Mutating a minibinder against thioredoxin

The target is thioredoxin from Pezizomycotina: MASSGVHNLQAHNSKADFDSARAETGTLMVVDFFATWCGPCKAIAPQVVKMSSTYPSARFYKIDVDEVPEVAQELSIRAMPTFVLFKDGQEVATVVGANPTALEAAIKQHV

The starting binder: ESRAERFRRRFIREAYEAVDEAKDEEEYMRLMEEVLEEAPPSPEESEEMYKKQAQWIWRIEMRRRQ

Folding the sequences together gives this model.
Amino acid sequence: MASSGVHNLQAHNSKADFDSARAETGTLMVVDFFATWCGPCKAIAPQVVKMSSTYPSARFYKIDVDEVPEVAQELSIRAMPTFVLFKDGQEVATVVGANPTALEAAIKQHV
Amino acid sequence: ESRAERFRRRFIREAYEAVDEAKDEEEYMRLMEEVLEEAPPSPEESEEMYKKQAQWIWRIEMRRRQ
């Protein structure tokens, strides 16, 4: 069975793509704000990929804060990684730091 | 809270304070390098990572203040 995977919003009109993805209704959207120089971001990434398979009804995205700074700025991202959860266009949770237990709990609560 | 988590939280706080103090990016980065010398980062994270973190904070804050 193919996994849901984590969609990378680094290409092209990423702000526009983010806005479109956030506006989708009915499913949880999980956004991983990361940086390539961030060790904890790299360490948690395999667990996030595994979660994307465990919760296939949720949509998983990642955003490089250096490549798409305007989205990180809009959401007031201050540290990496930060996970922001959206449902029906609204932010429902934020998990700051590489805390897979807290992230999975937040996903379970909102799927 | 681990030693690494405490250091990261403190470093980020000091970075945002230094943004208000420094006149330009060069002075800001000198202030943040001094923080790293006085309180070396946790074994889990490199000094280079923290310099990148500090630089990112400066750039995002300058972008916000335009």

All structures and effects here come from computation, not from experiment.

Trial 1. With the starting binder as the reference, what does p.Glu45Trp/p.Trp56Lys do?

Prediction: Computed binding goes down sharply. Neither the binder's Glu45, in a loop, nor its Trp56, in helix 3, has a steady contact beforehand, and the variant cannot be placed reliably on the target. Either mutation could be responsible.

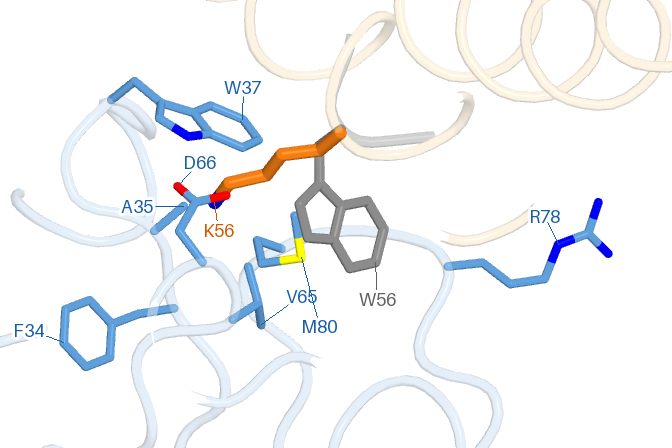
Close-up of p.Trp56Lys, laid onto the earlier pose, near target Trp37, Val65 and Met80, with the old side chain gray, the new one orange and target residues blue. The close-ups each come from a single predicted structure, whose polar contacts are dashed; some don't hold up in repeat predictions, and the text doesn't count them.

Trial 2. What is the effect of p.Arg8Phe, in the binder's helix 1?

Prediction: The complex is strongly destabilized. Arg8 has no consistent partner on the target, and with a neutral aromatic ring in its place the binder's position is uncertain. The contacts do not explain why.

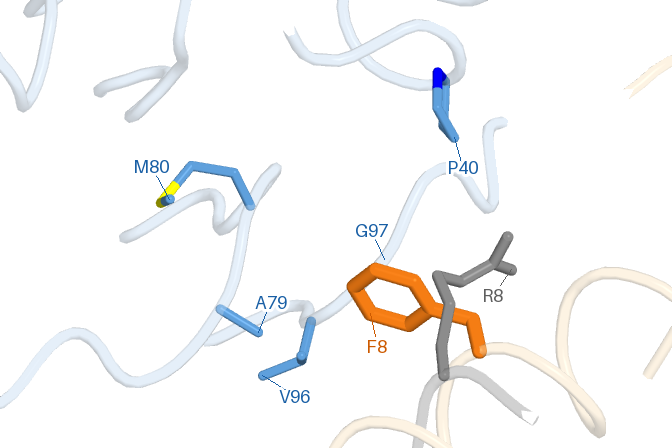
p.Arg8Phe near target Pro40, Ala79 and Met80.

Trial 3. How does p.Ala39Ile, in a binder loop, compare with the reference?

Prediction: Computed binding goes down. Neither side chain holds a contact with the target. The pose shifts and the binder's Arg64 settles against target Gln73, so the bulkier residue presumably acts indirectly.

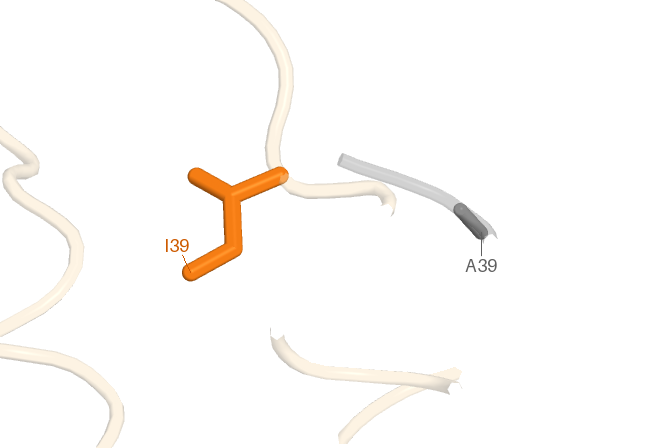
p.Ala39Ile, with the old binder laid onto the new pose and no target residue close enough to draw.

Trial 4. What follows from p.Lys52Leu/p.Arg63Ala, both in helix 3?

Prediction: Computed binding is essentially unchanged. Two positive charges go, but neither position engages the target steadily before or after. The starting binder remains the reference.

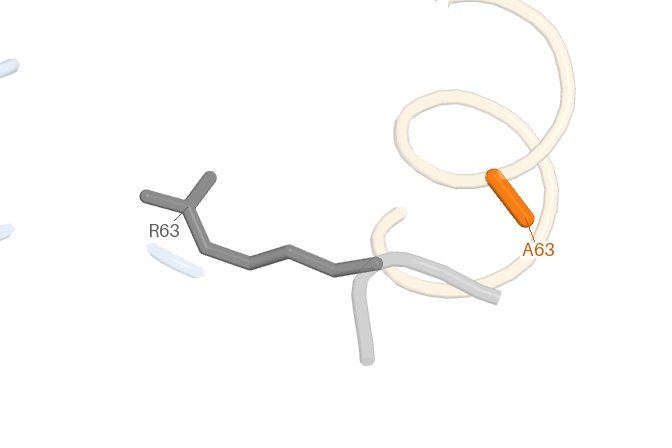
p.Arg63Ala, with the old binder laid onto the new pose and no target residue in range.

Trial 5. What happens with p.Ile12Val/p.Gln53Leu, in helices 1 and 3?

Prediction: The pair destabilizes the complex. Both positions previously lack a steady contact. In a shifted pose, Val12 grazes target Arg78 and Leu53 lies against target Trp37, so new contacts alone do not guarantee a gain.

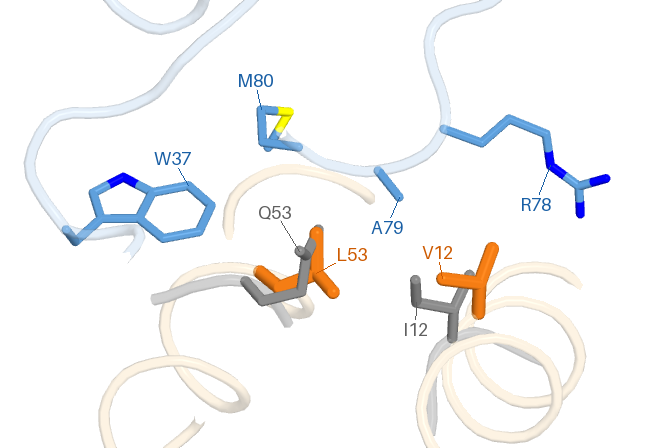
p.Ile12Val/p.Gln53Leu beside target Trp37, Arg78, Ala79 and Met80.

Trial 6. What does p.Arg13Glu/p.Ile60Gln, also in helices 1 and 3, do?

Prediction: Computed binding goes up, and this variant becomes the reference. Where Ile60 had no steady contact, Gln60 hydrogen-bonds to the backbone of target Pro69, something a hydrocarbon side chain cannot do. The pose shifts, and the binder's Met49 meets target Pro40. The new bond may help, but the charge reversal at position 13 could also matter, although neither residue there holds a contact.

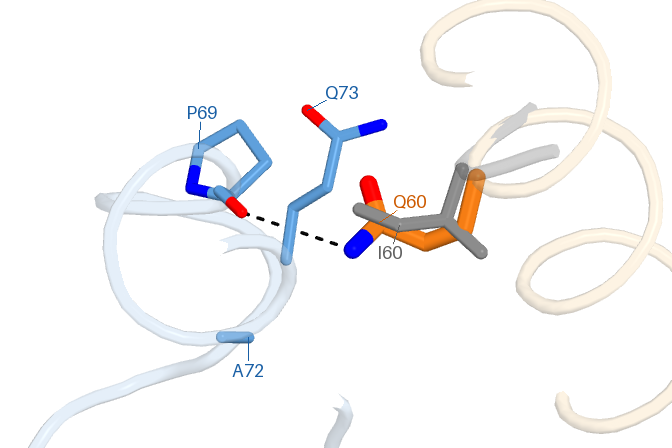
p.Ile60Gln beside target Pro69, Ala72 and Gln73.

Trial 7. How does the reference respond to p.Arg63Leu, in helix 3?

Prediction: Computed binding falls. The binder's Arg63 now rests against Pro69 and Gln73 in a target helix, whereas leucine only brushes them. Arginine's reach probably matters in this pose. Its replacement in trial 4 came before it had these partners.

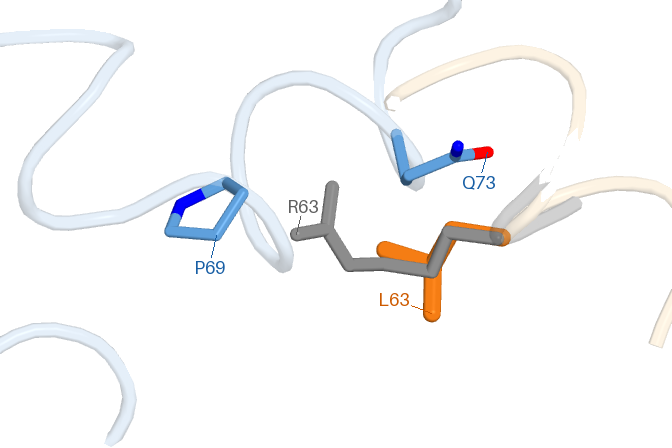
p.Arg63Leu with target Pro69 and Gln73.

Trial 8. What is the effect of p.Tyr16Arg/p.Gln60Lys, in helices 1 and 3?

Prediction: The complex is greatly destabilized. In the reference, Tyr16 lies against target Arg78 and Gln60 bonds to the backbone of target Pro69, but the variant has no dependable pose. Added positive charge near Arg78 may be repelled, though the two mutations cannot be judged separately.

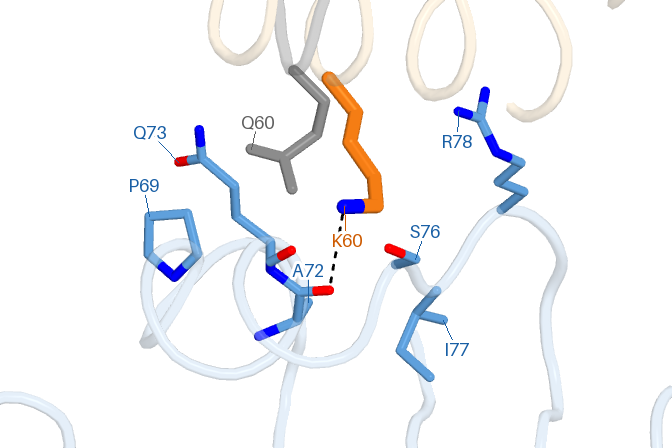
p.Gln60Lys near target Pro69, Gln73 and Arg78.

Trial 9. What does p.Arg8Asp do in helix 1?

Prediction: It lowers computed binding. The binder's Arg8 now leans on target Pro40, and the short aspartate loses that contact, as does the binder's Met49. New contacts from binder Glu45 to target Pro40 and binder Arg64 to target Gln73 evidently do not compensate.

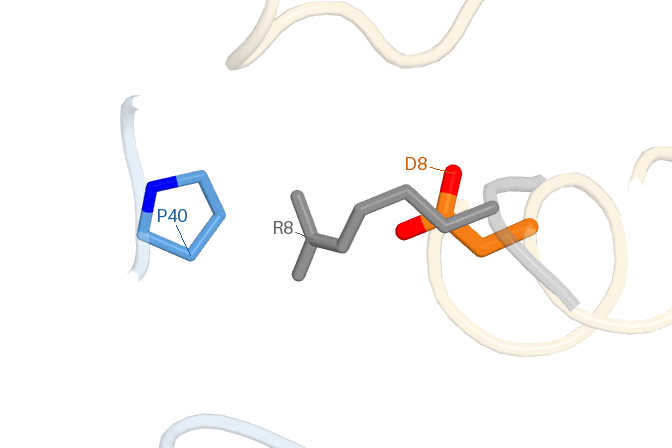
p.Arg8Asp with target Pro40.

Trial 10. How does p.Met49Leu/p.Gln60Asn, both in helix 3, fare?

Prediction: Computed binding drops steeply. Met49 spans target Trp37, Cys38 and Pro40, while the branched leucine keeps only Trp37. Asn60, a carbon shorter than glutamine, loses the bond to target Pro69 and just skims target Gln73 and Ile77. The binder's Trp56 also loses its hydrogen bond to the backbone of target Val65. Lost reach at either position is a plausible cause.

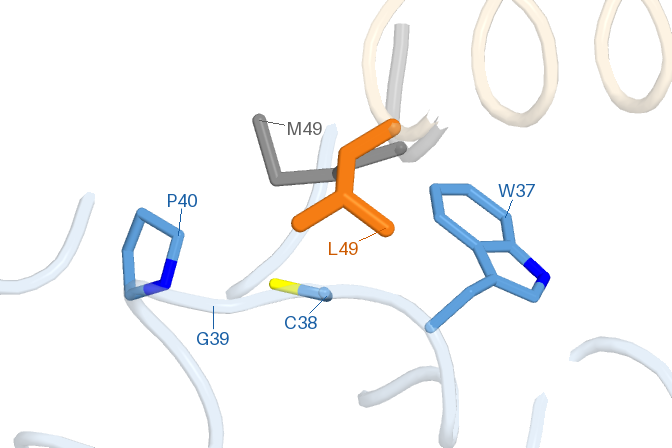
p.Met49Leu beside target Trp37, Cys38 and Pro40.

Trial 11. What follows from p.Met49Asp/p.Trp56Lys, in the same helix?

Prediction: The complex is severely destabilized, and no reliable pose emerges. Met49 had covered target Trp37, Cys38 and Pro40, and Trp56 had nestled among target Trp37, Val65, Arg78 and Met80 while bonding to the Val65 backbone. Burying charges against this largely nonpolar surface is probably costly, since they must shed their water.

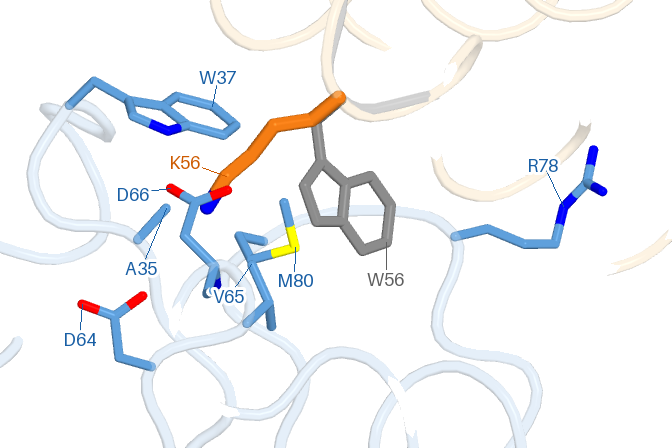
p.Trp56Lys, laid onto the earlier pose, near target Trp37, Val65, Arg78 and Met80.

Trial 12. What happens with p.Lys52Glu/p.Arg64Glu, again in helix 3?

Prediction: Computed binding goes down. Position 52 still lies against target Trp37, and position 64 still only grazes target Gln73, so the contacts do not account for the decline. The swing from positive to negative charge may; lysine, for example, can interact favorably with a tryptophan ring.

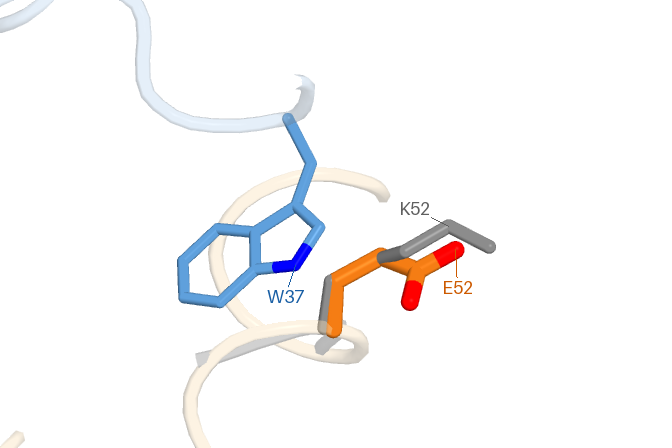
p.Lys52Glu with target Trp37.

Trial 13. What does p.Arg8Glu/p.Tyr16Leu, both in helix 1, do?

Prediction: It brings a large fall in computed binding. Position 8 leaves target Pro40 and makes only glancing contact with target Ala79 and Met80. Leu16 keeps tyrosine's contact with target Arg78, joined by binder Ile12. The binder's Trp56 trades its bond to the target's Val65 backbone for one to Asp66 and also meets Ala72. This rearrangement may be the cost, but it cannot be assigned to one mutation.

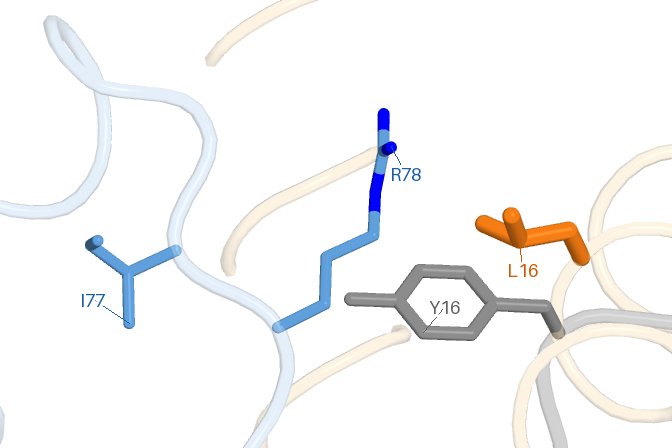
p.Tyr16Leu beside target Ile77 and Arg78.

Trial 14. How does p.Arg8Gln/p.Gln53Glu, in helices 1 and 3, compare?

Prediction: The complex is less stable. On the target, Gln8 keeps Pro40 and bonds to the Met80 backbone, Glu53 stays on Trp37, and binder Tyr16 bonds to the Arg78 backbone. However, binder Trp56 and Gln60 lose their backbone bonds, Met49 leaves target Pro40, and Arg64 approaches the like-charged target Arg78. These costs seem to outweigh the new bonds.

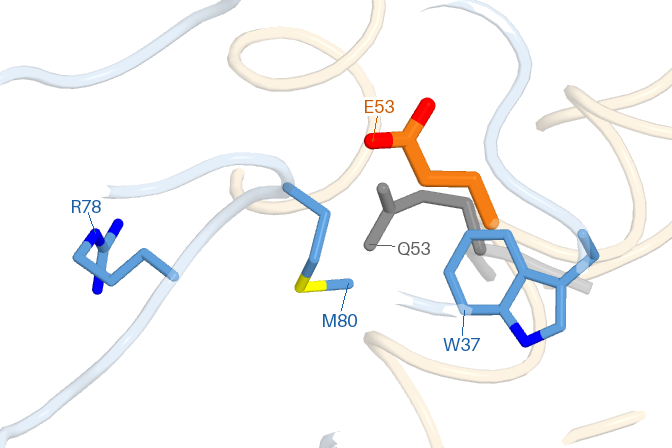
p.Gln53Glu near target Trp37, Arg78 and Met80.

Trial 15. What is the effect of p.Ser42Glu/p.Trp56Tyr, in a loop and helix 3?

Prediction: The pair stabilizes the complex and is carried forward in the reference. Tyr56 keeps tryptophan's contacts with target Trp37, Val65 and Met80, gives up Arg78, and bonds to the backbone of Ile77 instead of Val65. Binder Gln60 also settles against target Gln73. A smaller ring with a hydroxyl tip may suit this site, although a contribution from position 42, which has no steady contact either way, cannot be excluded.

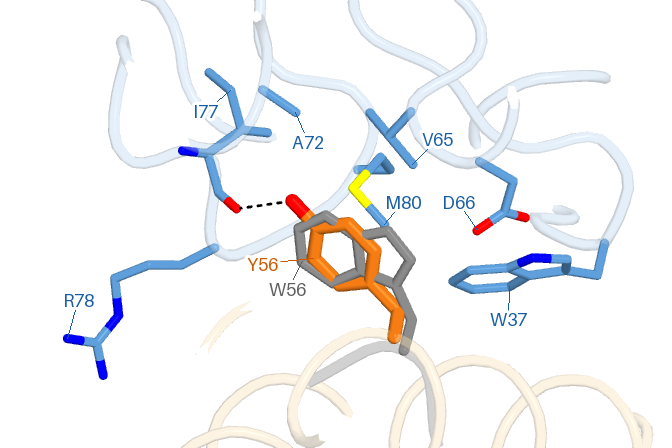
p.Trp56Tyr among target Trp37, Val65, Ile77 and Met80.

Trial 16. What follows from p.Glu17Arg/p.Glu37Ala, in the binder's helices 1 and 2?

Prediction: Computed binding decreases. Neither position engages the target before or after, and binder Arg64 gains contact with target Gln73. These contacts leave the decline unexplained.

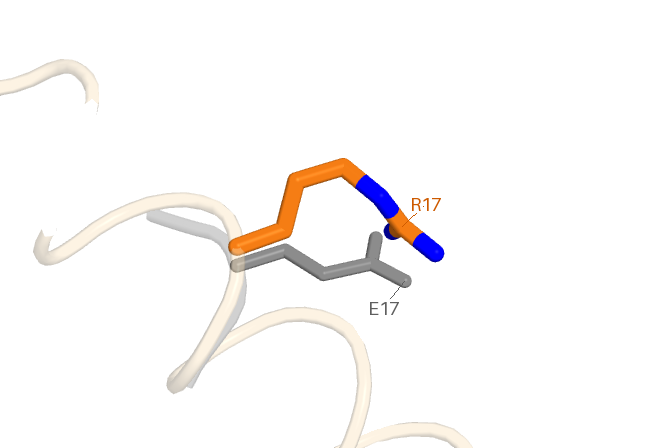
p.Glu17Arg, with no target residue near enough to draw.

Trial 17. How does p.Tyr16Glu/p.Gln53Val, in helices 1 and 3, fare?

Prediction: It destabilizes the complex. Glu16 replaces tyrosine's packing with a salt bridge to target Arg78, which binder Ile12 also meets, and Val53 stays against target Trp37. The charge pair may be worth less than the ring it replaces, or valine, which favors helices poorly, may be the liability.

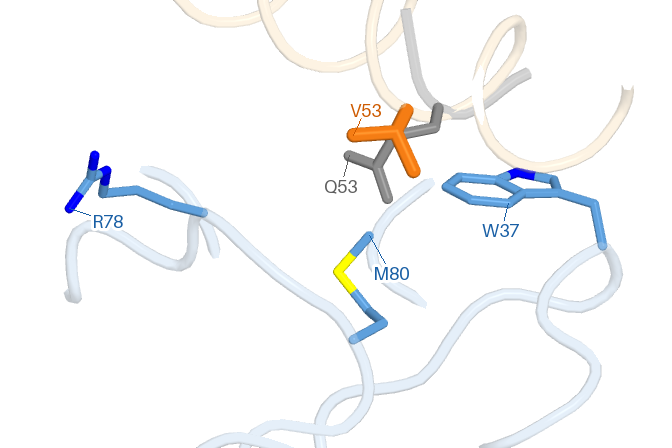
p.Gln53Val near target Trp37, Arg78 and Met80.

Trial 18. What does p.Gln53Tyr do in helix 3?

Prediction: Computed binding rises, and the variant becomes the reference. Glutamine lies only against target Trp37, whereas tyrosine also reaches target Met80 and hydrogen-bonds to its backbone. Binder Arg64 gains contact with target Gln73 too. This single mutation probably succeeds by combining a broad ring with a distant hydroxyl, which leucine, glutamate and valine all lack.

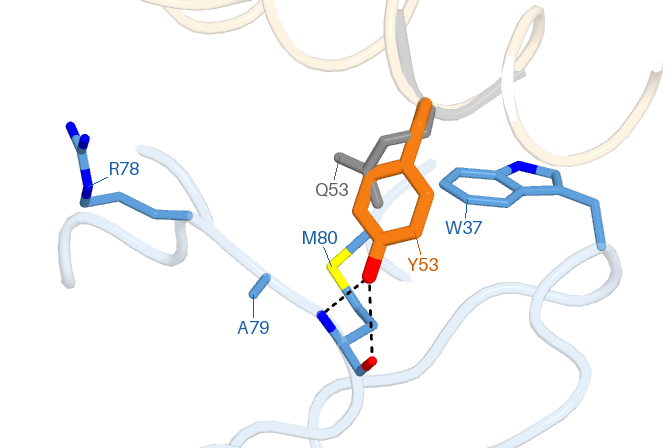
p.Gln53Tyr beside target Trp37, Arg78, Ala79 and Met80.

The best design carries p.Arg13Glu/p.Ser42Glu/p.Gln53Tyr/p.Trp56Tyr/p.Ile60Gln. Its computed binding is far above the starting binder's, and its interface is predicted with confidence.

The final sequence: ESRAERFRRRFIEEAYEAVDEAKDEEEYMRLMEEVLEEAPPEPEESEEMYKKYAQYIWRQEMRRRQ

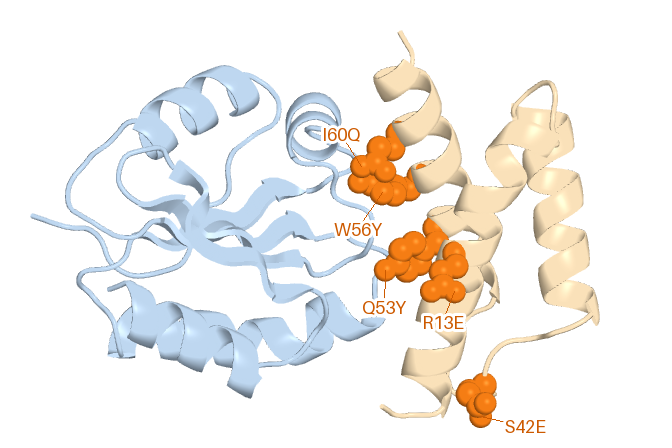
The whole final complex, with the target pale blue, the binder pale orange and side chains that differ from the start as orange spheres.

For this target, the predictions favor an interface carried by the binder's helix 3. At its center, Tyr53 and Tyr56 lay their rings against target Trp37 and Met80 and hydrogen-bond to the loop backbone, at Met80 and Ile77 respectively. A flexible, nonpolar Met49 covers target Trp37 and Cys38, with Lys52 also against Trp37. Further along, the long polar side chains of Gln60, Arg63 and Arg64 meet target Gln73, and Arg63 also reaches Pro69. From helix 1, the nonpolar Ile12 rests on target Ala79 and the aromatic Tyr16 on target Arg78.

The predictions argue against shortening the binder's Arg63 to leucine and against replacing Arg8, even though it has no steady contact in the final model. With less certainty, because the mutations came in pairs, they disfavor charges at binder positions 49 and 56, shorter side chains at 49 and 60, acidic residues at 52 and 64, and losing the ring at 16.